Interviewer: The target is a bacterial NUDIX domain-containing protein: MLRIRSVEQVKTVEVVVRGILVHKDRILLTHKKGATNTFLPGGHIDFGEPARTALTREIKEELGVTVEVKDFLGVVEHSWEDEKGLNHEINLIFRMECEDLYAPKAPVPHESHLEFLWQRVDDLTSVKLEPSALIELLPRWLRQKPNTGWGSTVE

The starting design is a 64-residue minibinder: SAEEALELLDKMADRANETYDFGEEVLEDNGIDSEELEEEVEEFLLDAQTLIFQLRQAVAEASQ

Structure prediction before any mutation:
Amino acid sequence: MLRIRSVEQVKTVEVVVRGILVHKDRILLTHKKGATNTFLPGGHIDFGEPARTALTREIKEELGVTVEVKDFLGVVEHSWEDEKGLNHEINLIFRMECEDLYAPKAPVPHESHLEFLWQRVDDLTSVKLEPSALIELLPRWLRQKPNTGWGSTVE
Amino acid sequence: SAEEALELLDKMADRANETYDFGEEVLEDNGIDSEELEEEVEEFLLDAQTLIFQLRQAVAEASQ
């Protein structure tokens, strides 16, 4: 079958999974070394991979620990402009738990380009948490404890 | 330079971890059972982490 180059260059909406891990009143955030923003730990879902499995895998890669993926909380659609033009991603947000991750010490990263911190849930703006919609959503979700439906044919 | 500033901030992070460890050791070795002091020792490290990140942000912005 001949490869069509224009199809290979078509931009797509990226789908990522992110995890909310709370200890006391602190949430675990990550950032790239030298970056001015923070984000929730997680990453892309591989083709054929269940979303919850992707989150477990990403945390194992980033932190060397096994998390238990819990409730699905919601979705944050995010777009931004960079050198490559417009980017668009769908962030699937799950709660997760891990006995081996607790405040106050920041976890030691297993990927050298990342760093982690425990940040107060009531002060997410001071560390430029992105997508910025999370700054309002995270405190709300933690108070409301939503039971959002999740369905899968691949789990 | 920005590189030198980032190295100092890495040292600051190491020192903050060491200071936290000393605080915990003081409480433990002297049998001090105070939730208030335990929380203050923890808050020191957590506040230091936030400050260090904000300083990294400021260094990055100044280096534009």

Where do they meet?

Designer: The binder's second helix lies across target strands carrying R26, H31 and E115 to R120, and reaches loops around T36 and P104. Its first helix meets the target's P104 and K105. All structures and outcomes here are computed, not measured. Each step mutates the baseline, the best design so far.

Interviewer: Binder D21 forms a salt bridge with target K105, and binder Q54 hydrogen-bonds to target S126's backbone. What would you anticipate from D21H/Q54S?

Designer: A steep predicted decline. The model cannot place the binder reliably. Histidine gives up the negative charge and serine is shorter, so either could weaken an anchor.

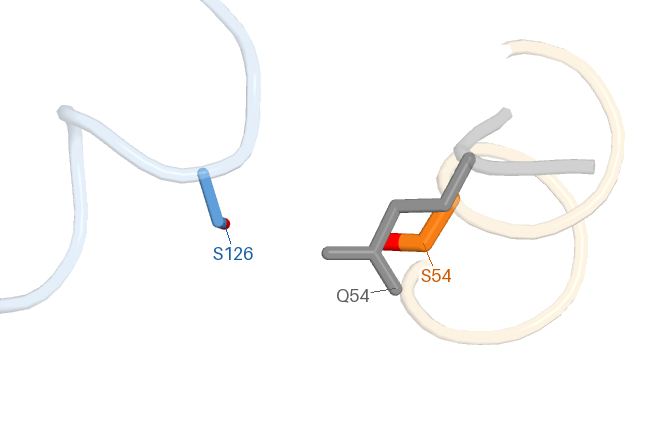
Q54S beside target S126, with the old side chain gray, the new orange and target residues blue. The close-ups each come from a single predicted structure, whose polar contacts are dashed; the description keeps to bonds found in a majority of the models.

Interviewer: Binder E40 has no stable contact, while L46 rests against target R26, P104 and W118. Does E40R/L46V sacrifice binding strength?

Designer: No, predicted strength improves, and this becomes the baseline. R40 stays clear of the target. V46 lets go of W118, binder T50 settles against target Q119, and binder E43 loses its bridge to target R26. The smaller valine may seat the helix better, though neither mutation is isolated.

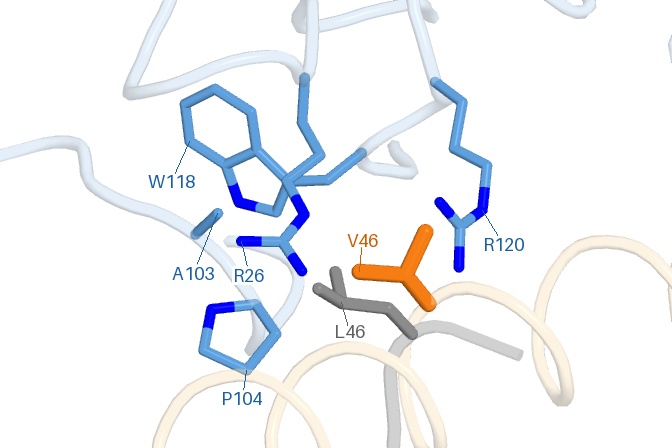
L46V among target R26, P104 and W118.

Interviewer: Binder N17 grazes target K105, and E42 bridges to target K24 while touching P104. Does N17L/E42R outperform the baseline?

Designer: No, it is predicted to underperform. L17 leans on K105, but R42 puts a positive charge beside K24, and binder Q49 loses its hydrogen bond to P104's backbone. Repulsion is a plausible cause.

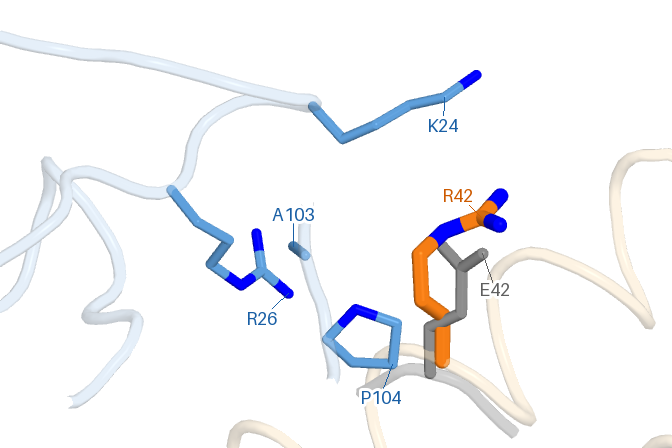
E42R near target K24, R26 and P104.

Interviewer: Binder D21 pairs with target K105, and V46 touches target R26 and P104. Rate D21Q/V46I: helps, hurts or neutral?

Designer: It hurts, in the model. I46 reaches target W118 and binder E43 regains its R26 bridge, but neutral Q21 only brushes K105. Losing that charge pair may outweigh the gains.

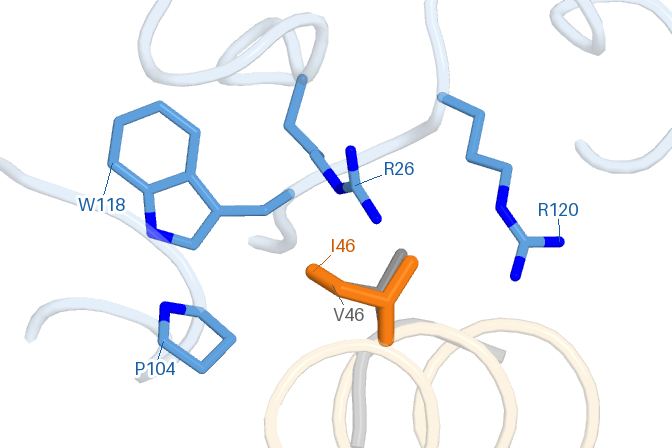
V46I beside target R26, P104 and W118.

Interviewer: Binder Q57 touches target T36 and hydrogen-bonds to its backbone, while A60 hardly reaches it. Does Q57R/A60I tighten or loosen binding?

Designer: It tightens predicted binding, and both mutations carry forward. R57 still touches T36, without the hydrogen bond, and I60 covers target G34 and T36. The larger hydrophobic side chain probably buries loop surface that alanine leaves open.

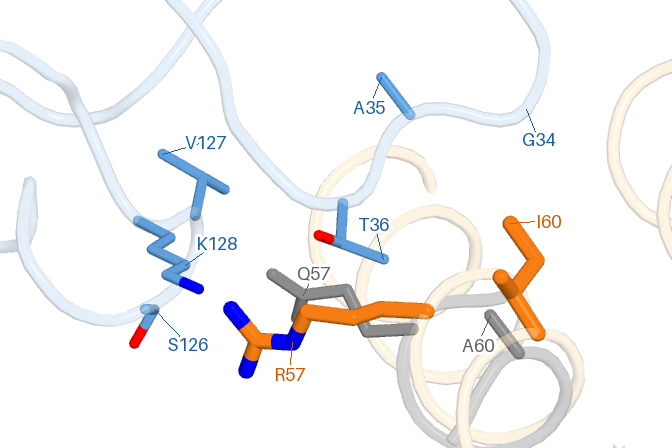
Q57R/A60I by target G34, A35 and T36.

Interviewer: Binder N17 skims target K105, and E61 skims target T36. Is N17L/E61G an upgrade?

Designer: No, a predicted downgrade. L17 packs against K105, G61 loses touch, and binder R57 gains backbone hydrogen bonds to target T36 and S126. The contacts don't explain the decline, though glycine may destabilize the helix.

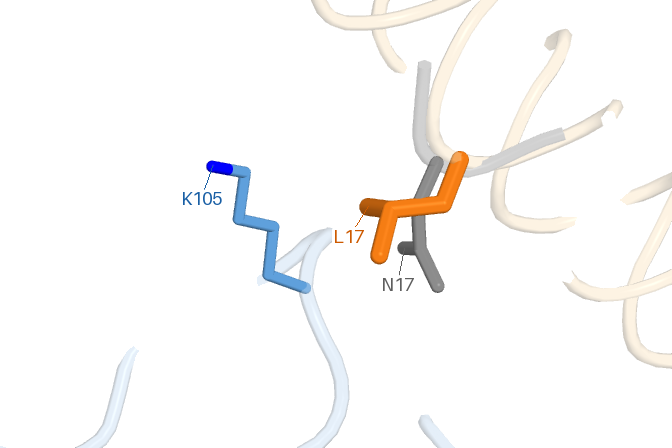
N17L beside target K105.

Interviewer: Binder F53 nestles among target H31, T36, N37, T38 and V127, and N17 still grazes target K105. What do you expect from N17D/F53Y?

Designer: A large predicted decline. D17 remains peripheral. Y53 hydrogen-bonds to the backbones of T36 and V127 but loses packing against T36 and N37. Those bonds may not repay the cost of burying a hydroxyl.

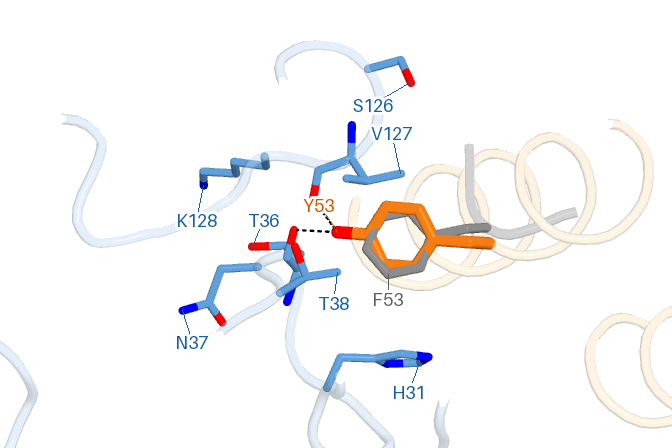
F53Y among target H31, T36, T38 and V127.

Interviewer: Binder E42 bridges to target K24, and Q54 touches and hydrogen-bonds to target S126. Does E42A/Q54F cost binding strength?

Designer: Yes, heavily, by prediction. A42 and F54 keep only packing, against target P104 and S126 respectively. Binder D47 also loses its bridge to target R120, and T50 its hydrogen bond to target Q119. Nonpolar contact seems a poor substitute for this polar network.

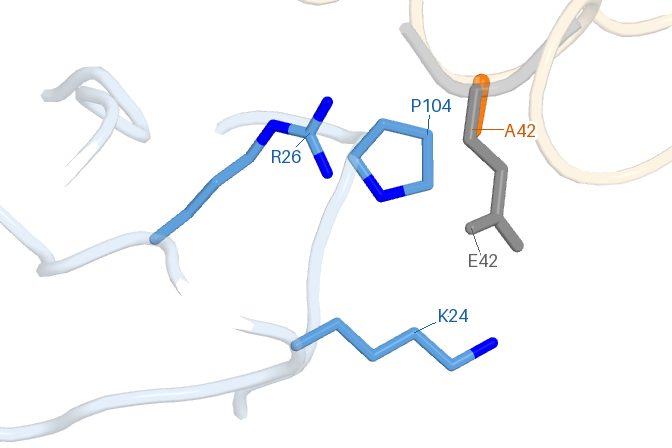
E42A near target K24, R26 and P104.

Interviewer: Binder Q54 bonds to target S126, and R57 lies against target T36. Does Q54T/R57L beat the baseline?

Designer: No, the prediction falls below it. L57 adds contact with target K128, but T54 touches S126 without hydrogen-bonding. Threonine may be too short to reach the backbone.

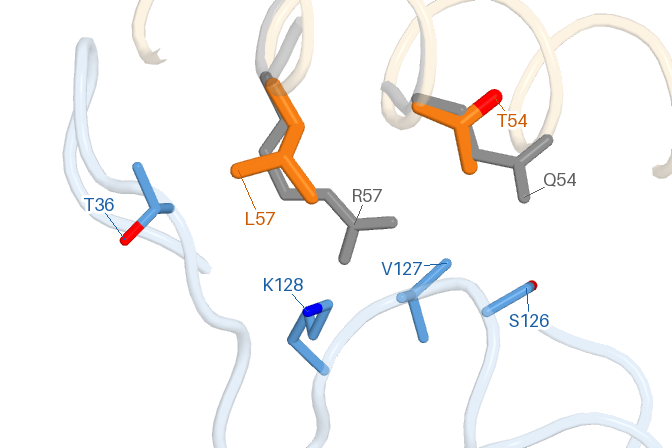
Q54T/R57L near target T36, S126 and K128.

Interviewer: Binder V46 meets target R26 and P104, and R57 meets target T36. Does V46Y/R57Y help, hurt or do neither?

Designer: It hurts predicted binding badly. Y46 adds target A103 and W118, and Y57 adds target K128, yet binder D47 loses its bridge to target R120. Bulky rings may keep the helix from seating well.

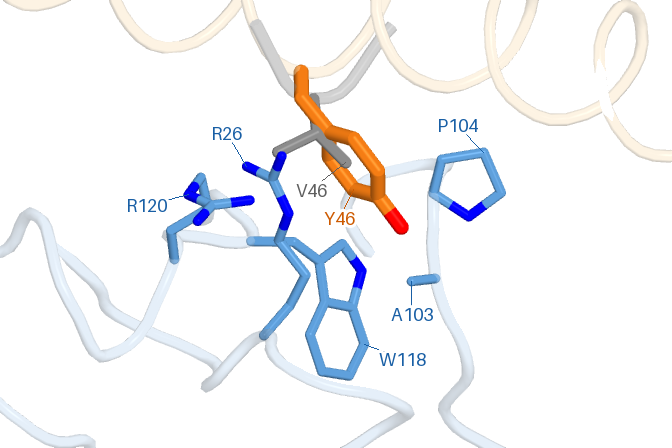
V46Y among target R26, A103, P104 and W118.

Interviewer: Binder L45 packs against target P104 and K105, and F53 fills the pocket by target H31 and V127. Is binding tighter or looser with L45F/F53R?

Designer: Much looser, the model suggests, and the binder shifts. F45 keeps its partners, but R53 touches only target H31 and L117, while binder D47 and Q49 lose polar links. A charge probably suits the phenylalanine's pocket poorly.

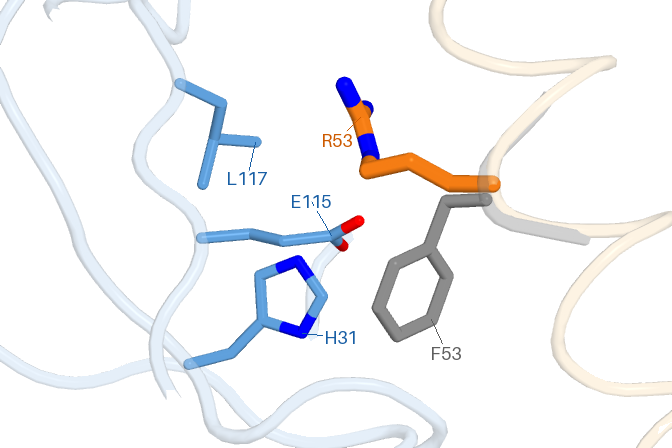
F53R near target H31, E115 and L117, with the old binder laid onto the new pose.

Interviewer: Binder F53 sits in that pocket, and E61 just reaches target T36. Would F53Y/E61M be an upgrade?

Designer: No, a major predicted downgrade. M61 remains marginal, and Y53 again trades packing for backbone hydrogen bonds. The same result with a different companion mutation points toward the tyrosine.

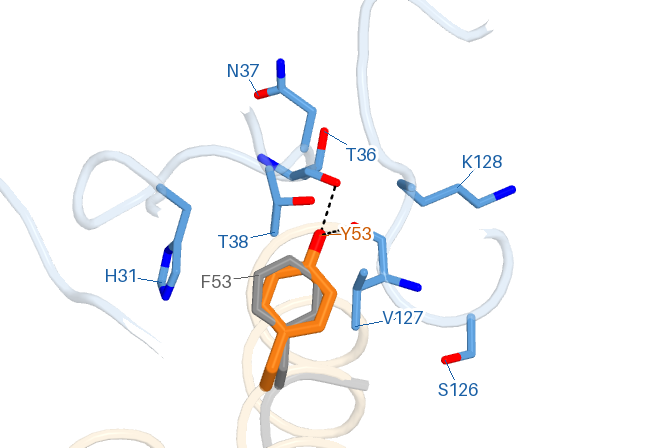
F53Y beside target T36, N37 and V127.

Interviewer: Binder Y20 lies on target P104 and K105, and R57 on target T36. What outcome do you anticipate for Y20L/R57L?

Designer: A sharp predicted decline, with no dependable binding position. L57 still docks alongside T54, so I suspect the loss of Y20's broad ring against the proline.

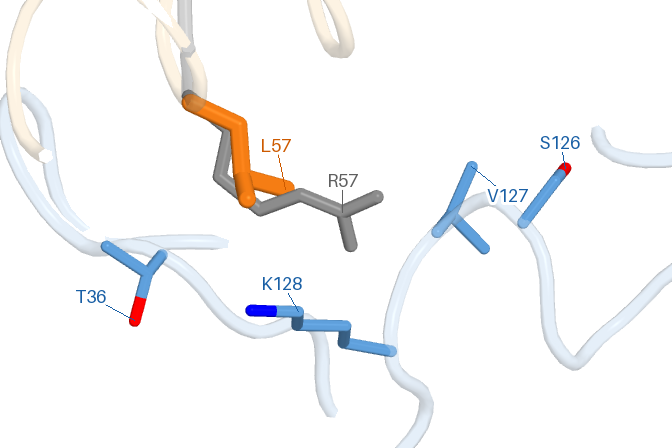
R57L near target T36 and K128.

Interviewer: Binder E43 only skirts target R26 and R120, while R56 bridges to target E115. Is strength sacrificed with E43D/R56K?

Designer: No, it is predicted to improve, giving a new baseline. D43 bridges to both arginines, and K56 keeps the E115 pairing. The shorter acid seems to place its charge better, although lysine could contribute too.

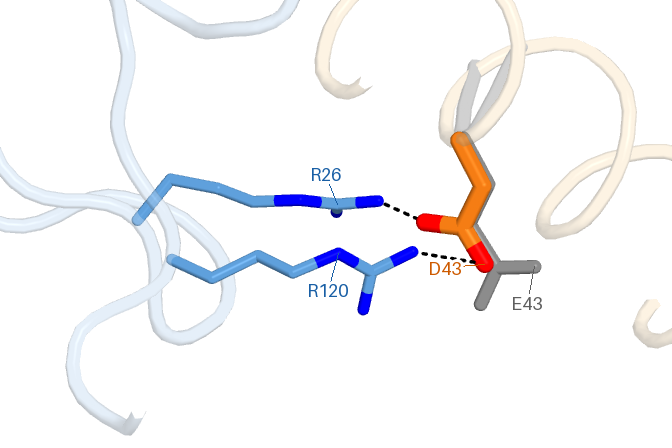
E43D with target R26 and R120.

Interviewer: Binder Y20 covers target P104 and K105, and R57 touches target T36. Does Y20H/R57L outperform the baseline?

Designer: No, it underperforms in the model. H20 keeps P104 but loses K105. L57 adds target K128, while binder I60 slips off T36. The smaller ring may cover too little, but leucine could share the blame.

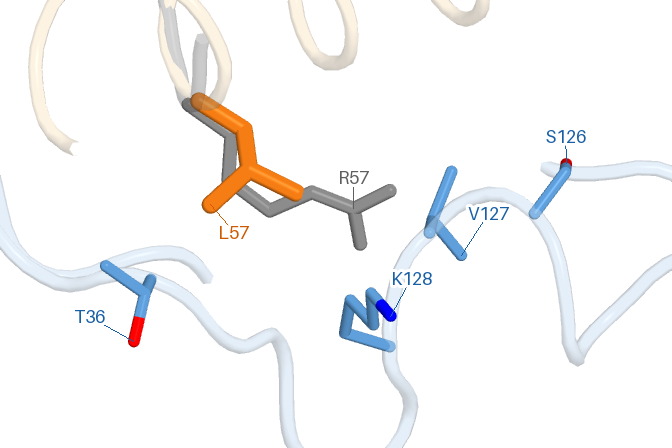
R57L beside target T36, S126 and K128.

Interviewer: Binder D21 pairs with target K105, and I60 covers target G34 and T36. How do you rate D21E/I60E?

Designer: It hurts predicted binding. E21 preserves the salt bridge, while E60 keeps only G34. Replacing hydrophobic cover with a charge is the likelier cause.

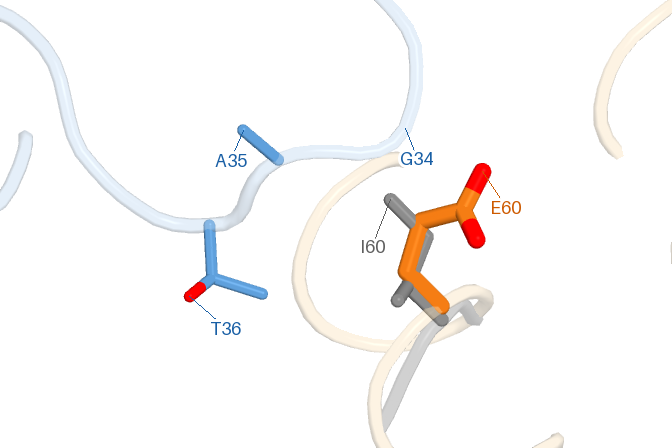
I60E by target G34, A35 and T36.

Interviewer: Binder E42 now bridges to target K24 and R26, and F53 touches target H31, N37, T38 and V127. Does E42R/F53L tighten or loosen binding?

Designer: It greatly loosens predicted binding. R42 loses its bridges and crowds K24 with like charge. L53 gains target L117 but leaves N37 and T38. Repulsion and a poorly filled pocket may both matter.

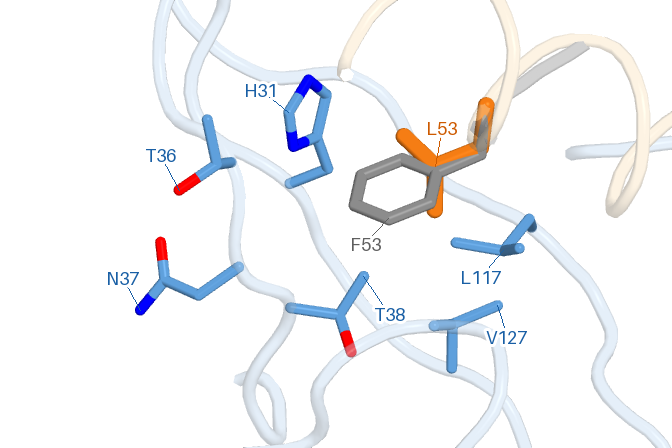
F53L among target H31, L117 and V127.

Interviewer: Which design comes out best?

Designer: The one carrying E40R/E43D/L46V/R56K/Q57R/A60I, predicted to bind far better than the start, with a confidently modelled interface: SAEEALELLDKMADRANETYDFGEEVLEDNGIDSEELEERVEDFLVDAQTLIFQLKRAVIEASQ

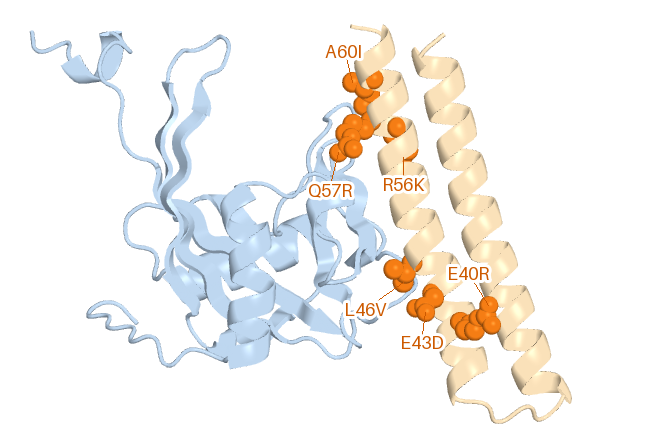
The final complex, with the target pale blue, the binder pale orange and side chains differing from the start as orange spheres.

Interviewer: What does this target want from a binder?

Designer: The predictions favor phenylalanine at binder position 53, in the pocket of target H31, N37, T38 and V127. They favor binder Y20, L45 and a compact V46 around target P104, and hydrophobic I60 with R57 on the target's T36 loop.

Charges should complement the target: binder acids at 21 for K105, at 42 for K24 and R26, at 43 for R26 and R120, and at 47 for R120, plus a base at 56 for E115. Binder Q49, T50 and Q54 supply hydrogen bonds.

Since mutations come in pairs, individual effects remain inferences. Still, the predictions argue against tyrosine, arginine or leucine at binder position 53, a positive charge at 42, bulk at 46, an acid at 60, and giving up the hydrogen bond at 54. Extra contacts alone are no guarantee of better predicted binding.